The target was a WGR domain-containing protein from Corallococcus.

Target sequence: MSHFLANEALRSVVLYHPKPTEGWRYAVYTRKGGILDGRLLDSTPSTSFDEAQARMEQKLVELFGRPSTLRWEETSPGWWTGEALDGEA

Starting minibinder sequence: SWEEFVEKKGDEYTFSVEDLKEYARELAKKISLEEVIEILKKIAQEVKEHRDKNGLEDSLALNFAIKHIKKLIKELEEIVAQ

Predicted structure:
Amino acid sequence: MSHFLANEALRSVVLYHPKPTEGWRYAVYTRKGGILDGRLLDSTPSTSFDEAQARMEQKLVELFGRPSTLRWEETSPGWWTGEALDGEA
Amino acid sequence: SWEEFVEKKGDEYTFSVEDLKEYARELAKKISLEEVIEILKKIAQEVKEHRDKNGLEDSLALNFAIKHIKKLIKELEEIVAQ
């Protein structure tokens, strides 16, 4: 099992619909200037933010090998940013 | 080529500012900064063309990569102008 971002520090995640007719996409930003983006698999236009958030947090465990604590805010309709709370260190 | 610091794995793209800077730094050991700038301009254009050709205008990773390549170009142009 590989944790692609295990040696990185999470800065933030963006979770959004690129169009109202599509499922969710995400972008994961690291503190040293990395980004990874993609589609949230098996999501649809009707997938709620709560469900998308739960799937995204599972993906973060897979990427980093550890849980992340995020404060989420809807920054515009259908666009959410989760800021890492433990990134103060 | 741009694939040296923008990676596609399935439907995911990754990019690292640190990888970009290391690439430019290694080039600068071998060629002039003016030549590094021209290579970076070509790479930014190639990433943009890939994004547009594949309908990926909404890819935050590709847009982030283009932004940071252009930022580095401006920084290098300022150094050359001194």

All structures and outcomes described here were computed, and none has been tested experimentally.

Round 1 introduced Tyr13→Ser and Ala61→Leu into the binder, and was predicted to destabilize the complex severely. Tyr13 had paired its strand backbone with target Asp37, while Ala61, in the third helix, lay against target Ile35 and Asp37. The variant could not be docked reliably, so its contacts were unknown. Leucine may have been too large for the alanine's space, though the serine could also have contributed.

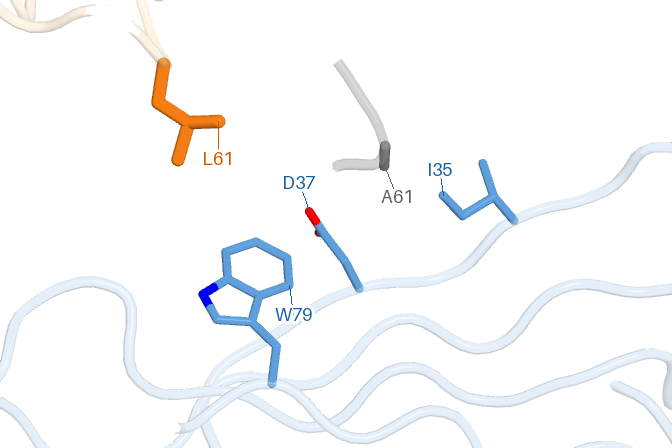
Ala61→Leu overlaid on the earlier pose near target Ile35, Asp37 and Trp79, with the old side chain gray, the new one orange and target residues blue. Dashes in these pictures mark polar contacts in a single prediction; the description keeps to bonds found in a majority of the models.

In round 2, Asp11→Ser, Glu12→Asp and Tyr13→His together were predicted to be strongly destabilizing. Binder Asp11 had only grazed the target, but Glu12 had hydrogen-bonded to target Tyr26 and formed a salt bridge with target Lys59. Again no dependable binding mode emerged. Altering three consecutive residues may have disturbed the start of the pairing strand, and the starting design remained the parent sequence.

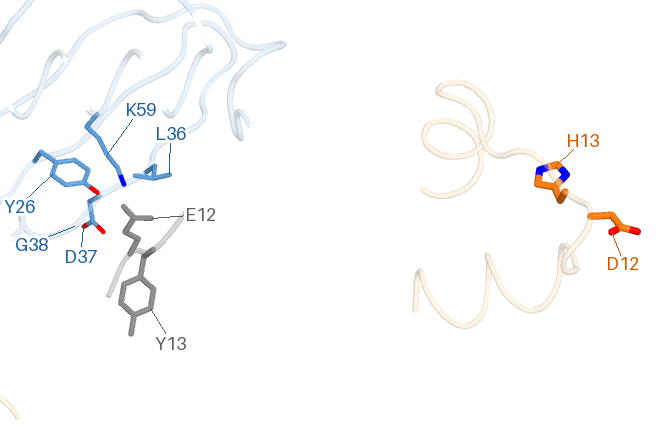
Glu12→Asp and Tyr13→His overlaid on the earlier pose beside target Tyr26, Leu36, Asp37 and Lys59.

Round 3 combined Arg25→Lys with Leu56→Glu and was predicted to stabilize the complex. Binder position 25, in the first helix, made no lasting target contact with either side chain. In the loop, Leu56 had made none either, but glutamate formed salt bridges with target Arg25 and Arg39. Offering an acid to this basic patch was the likelier source of the gain, and both substitutions entered the parent sequence.

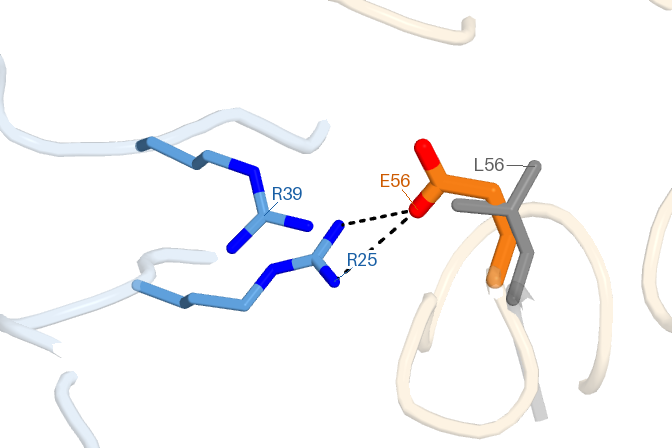
Leu56→Glu with target Arg25 and Arg39.

Round 4 brought Asp11→Glu, Glu12→Lys and Leu60→Ile, with a large predicted loss of stability. Binder position 11 stayed peripheral. Lys12 lost the hydrogen bond to target Tyr26 and put a positive charge beside target Lys59, a plausible source of repulsion. Binder Leu60 had nestled among target Val14, Tyr16, Ala27 and Trp79. Isoleucine kept those neighbors and added Ile35, although its branched shape may have suited the helix less well.

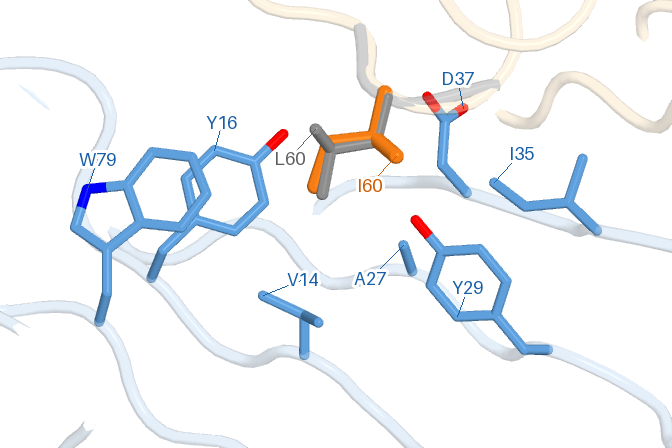
Leu60→Ile among target Val14, Tyr16, Ala27, Ile35 and Trp79.

Phe15→Val, Asp58→Ser and Ala61→Val, in round 5, were predicted to destabilize the complex greatly. Binder Phe15 had both paired with the backbone of target Ile35 and leaned on that residue, and binder Asp58 had formed a salt bridge with target Lys19. No trustworthy pose remained to inspect. Losing the ring, removing the charge and crowding position 61 were all possible causes.

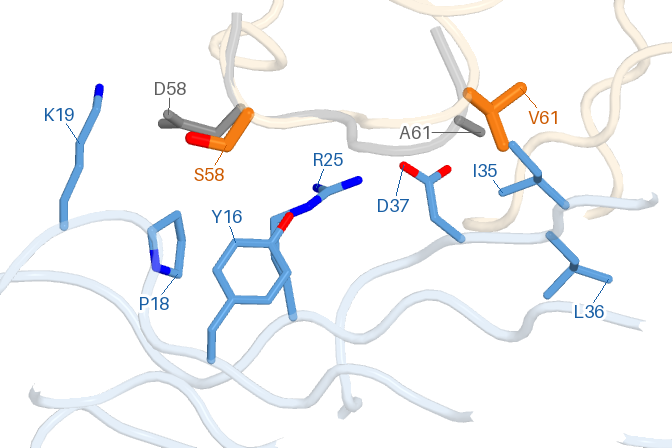
Ala61→Val and Asp58→Ser near target Tyr16, Pro18, Lys19, Ile35 and Asp37.

For round 6, Phe5→Leu and Gly55→Asn, the prediction was a more stable complex. Neither binder loop position touched the target consistently before or after, so the contacts did not explain the improvement. Both substitutions were carried forward.

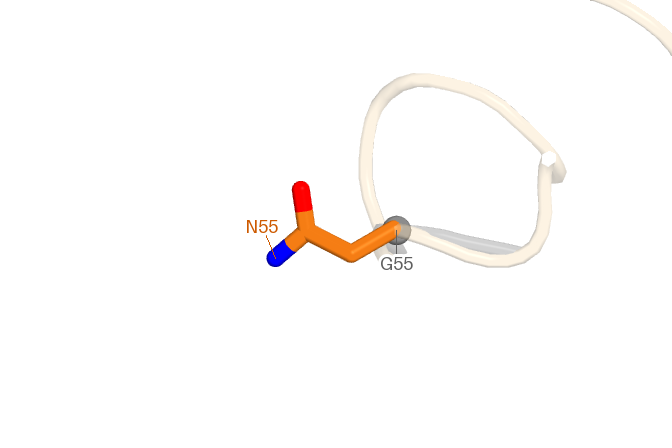
Gly55→Asn, with no target residue close enough to be drawn.

Round 7, with Glu12→Gln and Val17→Ala, left predicted stability essentially unchanged. Gln12 gave up the salt bridge to target Lys59 but kept its contacts with target Tyr26 and Leu36, and binder Asp11 gained a hydrogen bond to the backbone of target Arg39. Ala17, in the first helix, preserved the backbone bond and packing with target Gly33. The charge at position 12 thus seemed dispensable in this setting, but the parent sequence was retained.

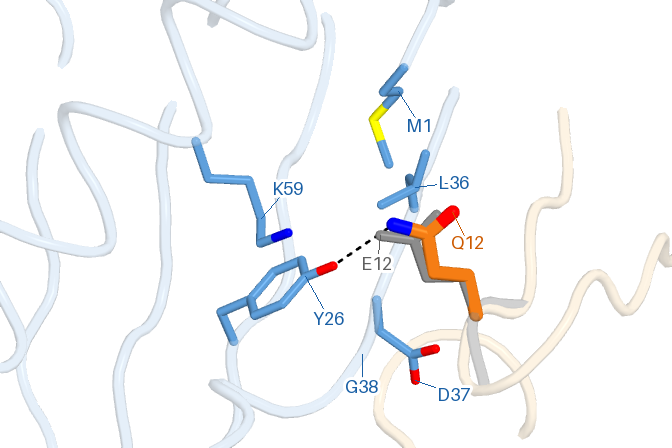
Glu12→Gln beside target Tyr26, Leu36, Asp37 and Lys59.

A sharp destabilization was predicted for Val17→His and Leu60→Val in round 8. Binder His17 kept the backbone bond to target Gly33 but no longer rested against it. The shorter Val60 lost touch with target Val14 and picked up Tyr29 and Ile35, suggesting that it sat differently in the hydrophobic pocket. Either change could have been responsible.

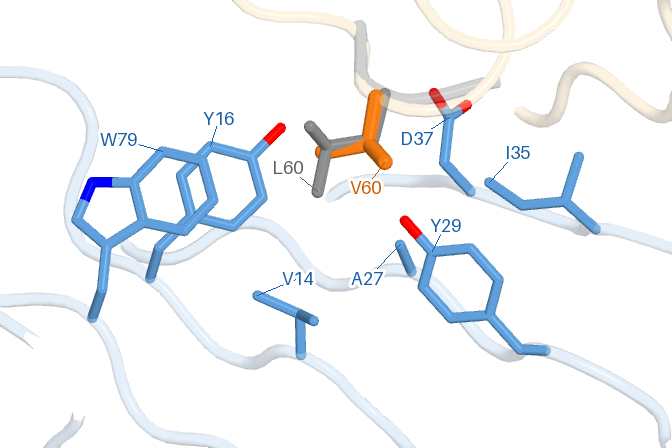
Leu60→Val among target Val14, Tyr16, Ala27, Tyr29, Ile35 and Trp79.

Round 9 joined Glu12→Gln to Phe15→Lys and Glu18→Ala, and the modelled complex was heavily destabilized. Binder Lys15 lost both of phenylalanine's interactions with target Ile35, and Ala18 no longer reached target Lys32. The strand appeared to slip by one residue: Gln12 took over the pairing with target Asp37 from Tyr13, and Asp11 inherited the contacts with target Tyr26 and Leu36. Since Gln12 had been tolerated in round 7, the loss of the hydrophobic anchor at position 15 was the leading suspect.

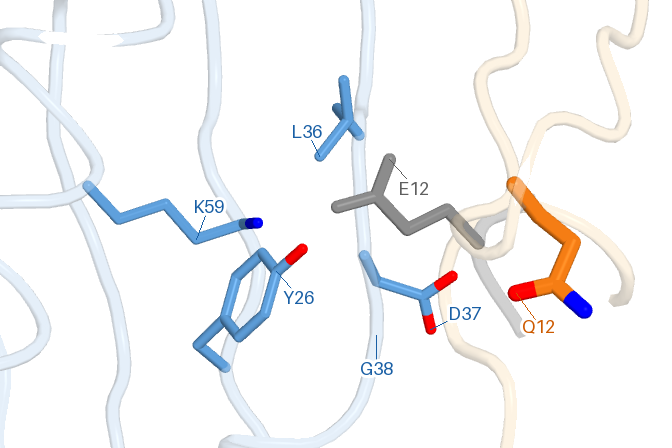
Glu12→Gln with target Tyr26, Leu36, Asp37 and Lys59.

In round 10, Glu57→Thr and Ala61→Tyr were predicted to cost the complex much of its stability. Binder loop position 57 had no persistent target contact in either form. Tyr61 still touched target Ile35 and Asp37, but lost the backbone hydrogen bond to Asp37. Binder Phe15 also came off target Ile35, and Glu56 lost target Arg25, as though the bulky ring had wedged the surfaces apart.

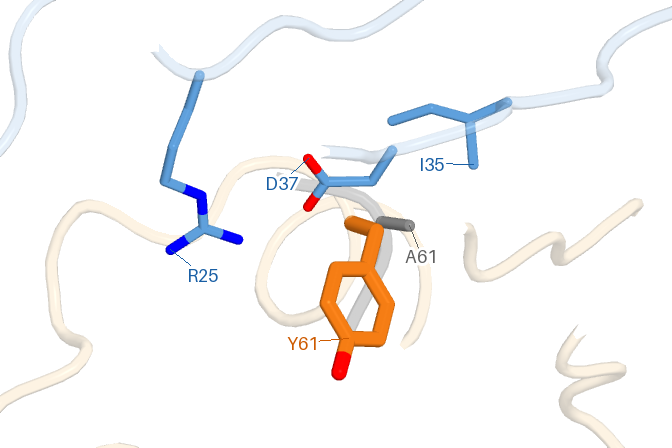
Ala61→Tyr near target Arg25, Ile35 and Asp37.

Round 11 tested Asp58→Glu, Ser59→Ala and Phe64→Gln, which were expected to destabilize the complex substantially. Binder Glu58 kept its charge but lost the salt bridge to target Lys19. Ala59 lacked the hydroxyl that had bonded to target Asp37, and the backbone bond from binder Leu60 to that aspartate disappeared too. Polar Gln64 barely reached the surface of target Tyr29 and Ile35 that phenylalanine had covered. Polar and hydrophobic contacts were lost together, so their shares could not be separated.

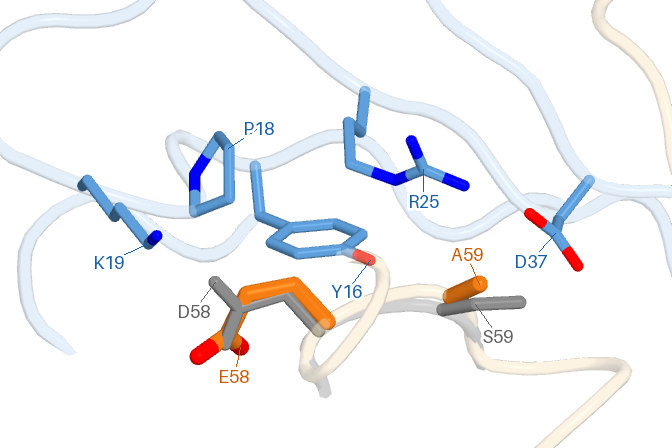
Asp58→Glu and Ser59→Ala near target Tyr16, Pro18, Lys19, Arg25 and Asp37.

With Glu56→Leu and Leu60→Gly, round 12 was also predicted to be severely destabilizing, and the binder found no convincing placement. Leu56 removed the partner of the two target arginines, but the starting design had docked with leucine there. Gly60 was therefore more suspect, since it would leave the hydrophobic pocket empty and loosen the helix.

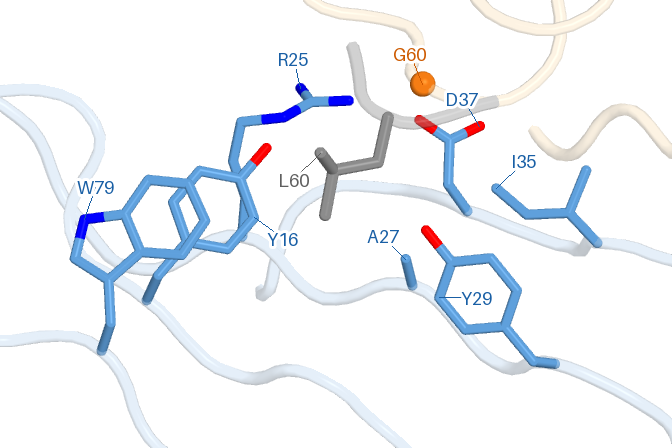
Leu60→Gly with target Tyr16, Ala27, Tyr29, Ile35 and Trp79.

Round 13 paired Phe15→Tyr with Leu60→Pro, for a steep fall in predicted stability. Binder Tyr15 kept its backbone pairing with target Ile35 but lost the packing. Pro60 stayed in touch with target Ala27 while leaving Val14, Tyr16 and Trp79. Proline has no amide hydrogen, consistent with the loss of its backbone bond to target Asp37, and a new bond from binder Asp58 to target Arg25 evidently did not compensate.

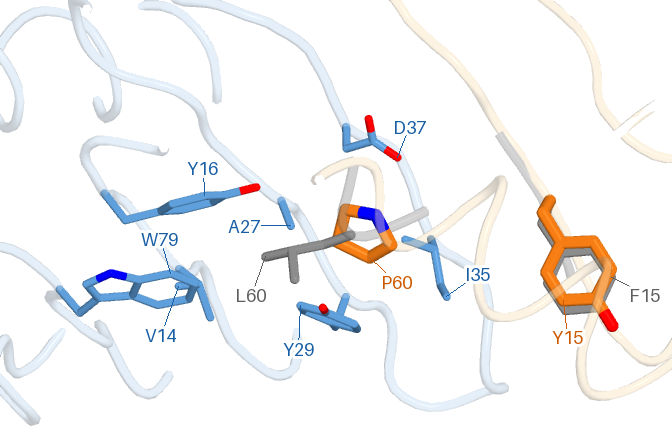
Leu60→Pro and Phe15→Tyr among target Val14, Tyr16, Ala27, Ile35, Asp37 and Trp79.

Glu12→Asp and Asp58→Leu made up round 14 and were predicted to destabilize the complex markedly. Binder Asp12 still engaged target Tyr26, Leu36 and Lys59, losing only its packing against Asp37. Leu58 kept the contacts with target Tyr16 and Pro18 and removed an acid from beside target Glu22, but could not pair with Lys19. Binder Glu56 also lost target Arg39, so weaker charge pairing along this loop may have mattered most.

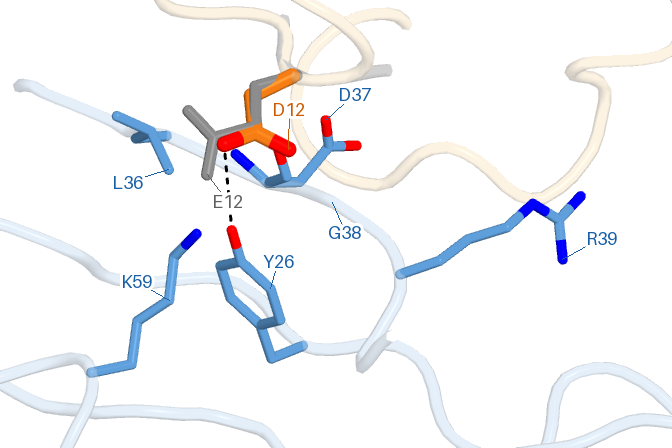
Glu12→Asp beside target Tyr26, Leu36, Asp37 and Lys59.

In round 15, Tyr13→Met and Leu62→Phe gave a large predicted destabilization. Binder Met13 preserved the strand pairing with target Asp37 but lost tyrosine's additional hydrogen bond and packing there. Binder Leu62 had only brushed that aspartate, and Phe62 made no regular contact. The Glu56 salt bridge to target Arg39 also vanished, hinting at a wider loosening around Asp37.

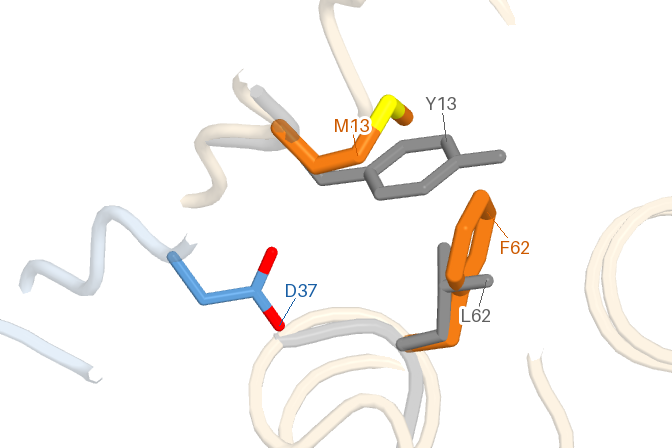
Tyr13→Met and Leu62→Phe near target Asp37.

Round 16 introduced Thr14→Phe, Ser16→His and Glu56→Gln, and was predicted to stabilize the complex. On the binder strand, Thr14 had touched target Phe4 and Leu36, and the larger phenylalanine extended this hydrophobic cluster to Leu5 and Ile35. Ser16 had scarcely met the target, whereas histidine hydrogen-bonded to target Glu8 and lay against Lys32, Gly33 and Gly34. Gln56 traded two salt bridges for a hydrogen bond to target Arg25. The broader strand contact probably drove the gain, though no substitution was tested alone, and all three were kept.

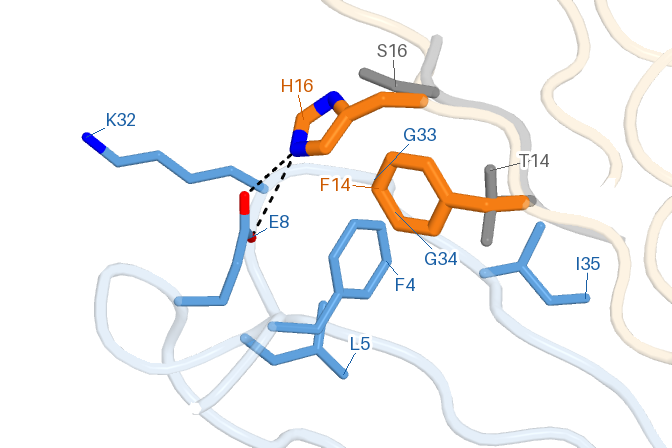
Thr14→Phe and Ser16→His with target Phe4, Leu5, Glu8, Lys32, Gly33, Gly34 and Ile35.

This variant was the best of the run, with a confidently modelled interface and a complex predicted to be far more stable than the starting one. It carried Phe5→Leu, Thr14→Phe, Ser16→His, Arg25→Lys, Gly55→Asn and Leu56→Gln.

Final sequence: SWEELVEKKGDEYFFHVEDLKEYAKELAKKISLEEVIEILKKIAQEVKEHRDKNNQEDSLALNFAIKHIKKLIKELEEIVAQ

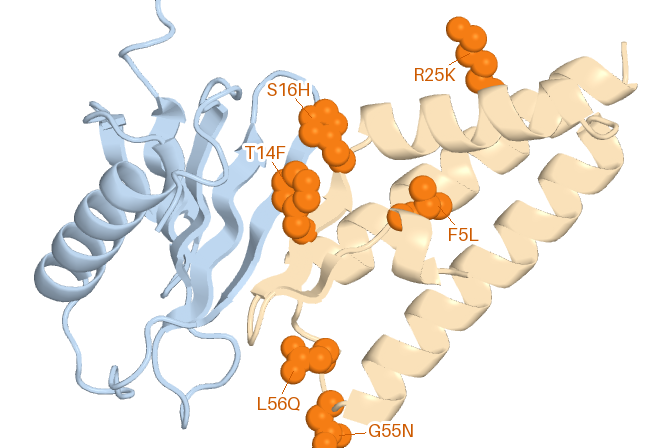
The whole final complex, with the target pale blue, the binder pale orange and side chains that differ from the start as orange spheres.

Taken together, the predictions favored a binder whose backbone at positions 13, 15 and 17 paired with target Asp37, Ile35 and Gly33. Along that stretch they favored tyrosine at 13, phenylalanine at 14 and 15 against the target's hydrophobic residues, histidine at 16 within reach of target Glu8, and a small residue at 17. Position 12 accepted glutamate or glutamine facing target Tyr26.

In the binder's third helix and preceding loop, they favored Leu60 in the pocket of target Val14, Tyr16, Ala27 and Trp79, a small Ala61, and Phe64 over target Tyr29 and Ile35. Around these, the preferred polar residues were Ser59 bonding to target Asp37, Asp58 near target Lys19, and glutamate or glutamine at 56 toward target Arg25.

The predictions argued against a positive charge at binder position 12, anything larger than alanine at 61, and replacing Tyr13, Phe15, Asp58 or Leu60, even with similar residues. Because substitutions always came in groups, each of these preferences remained an inference.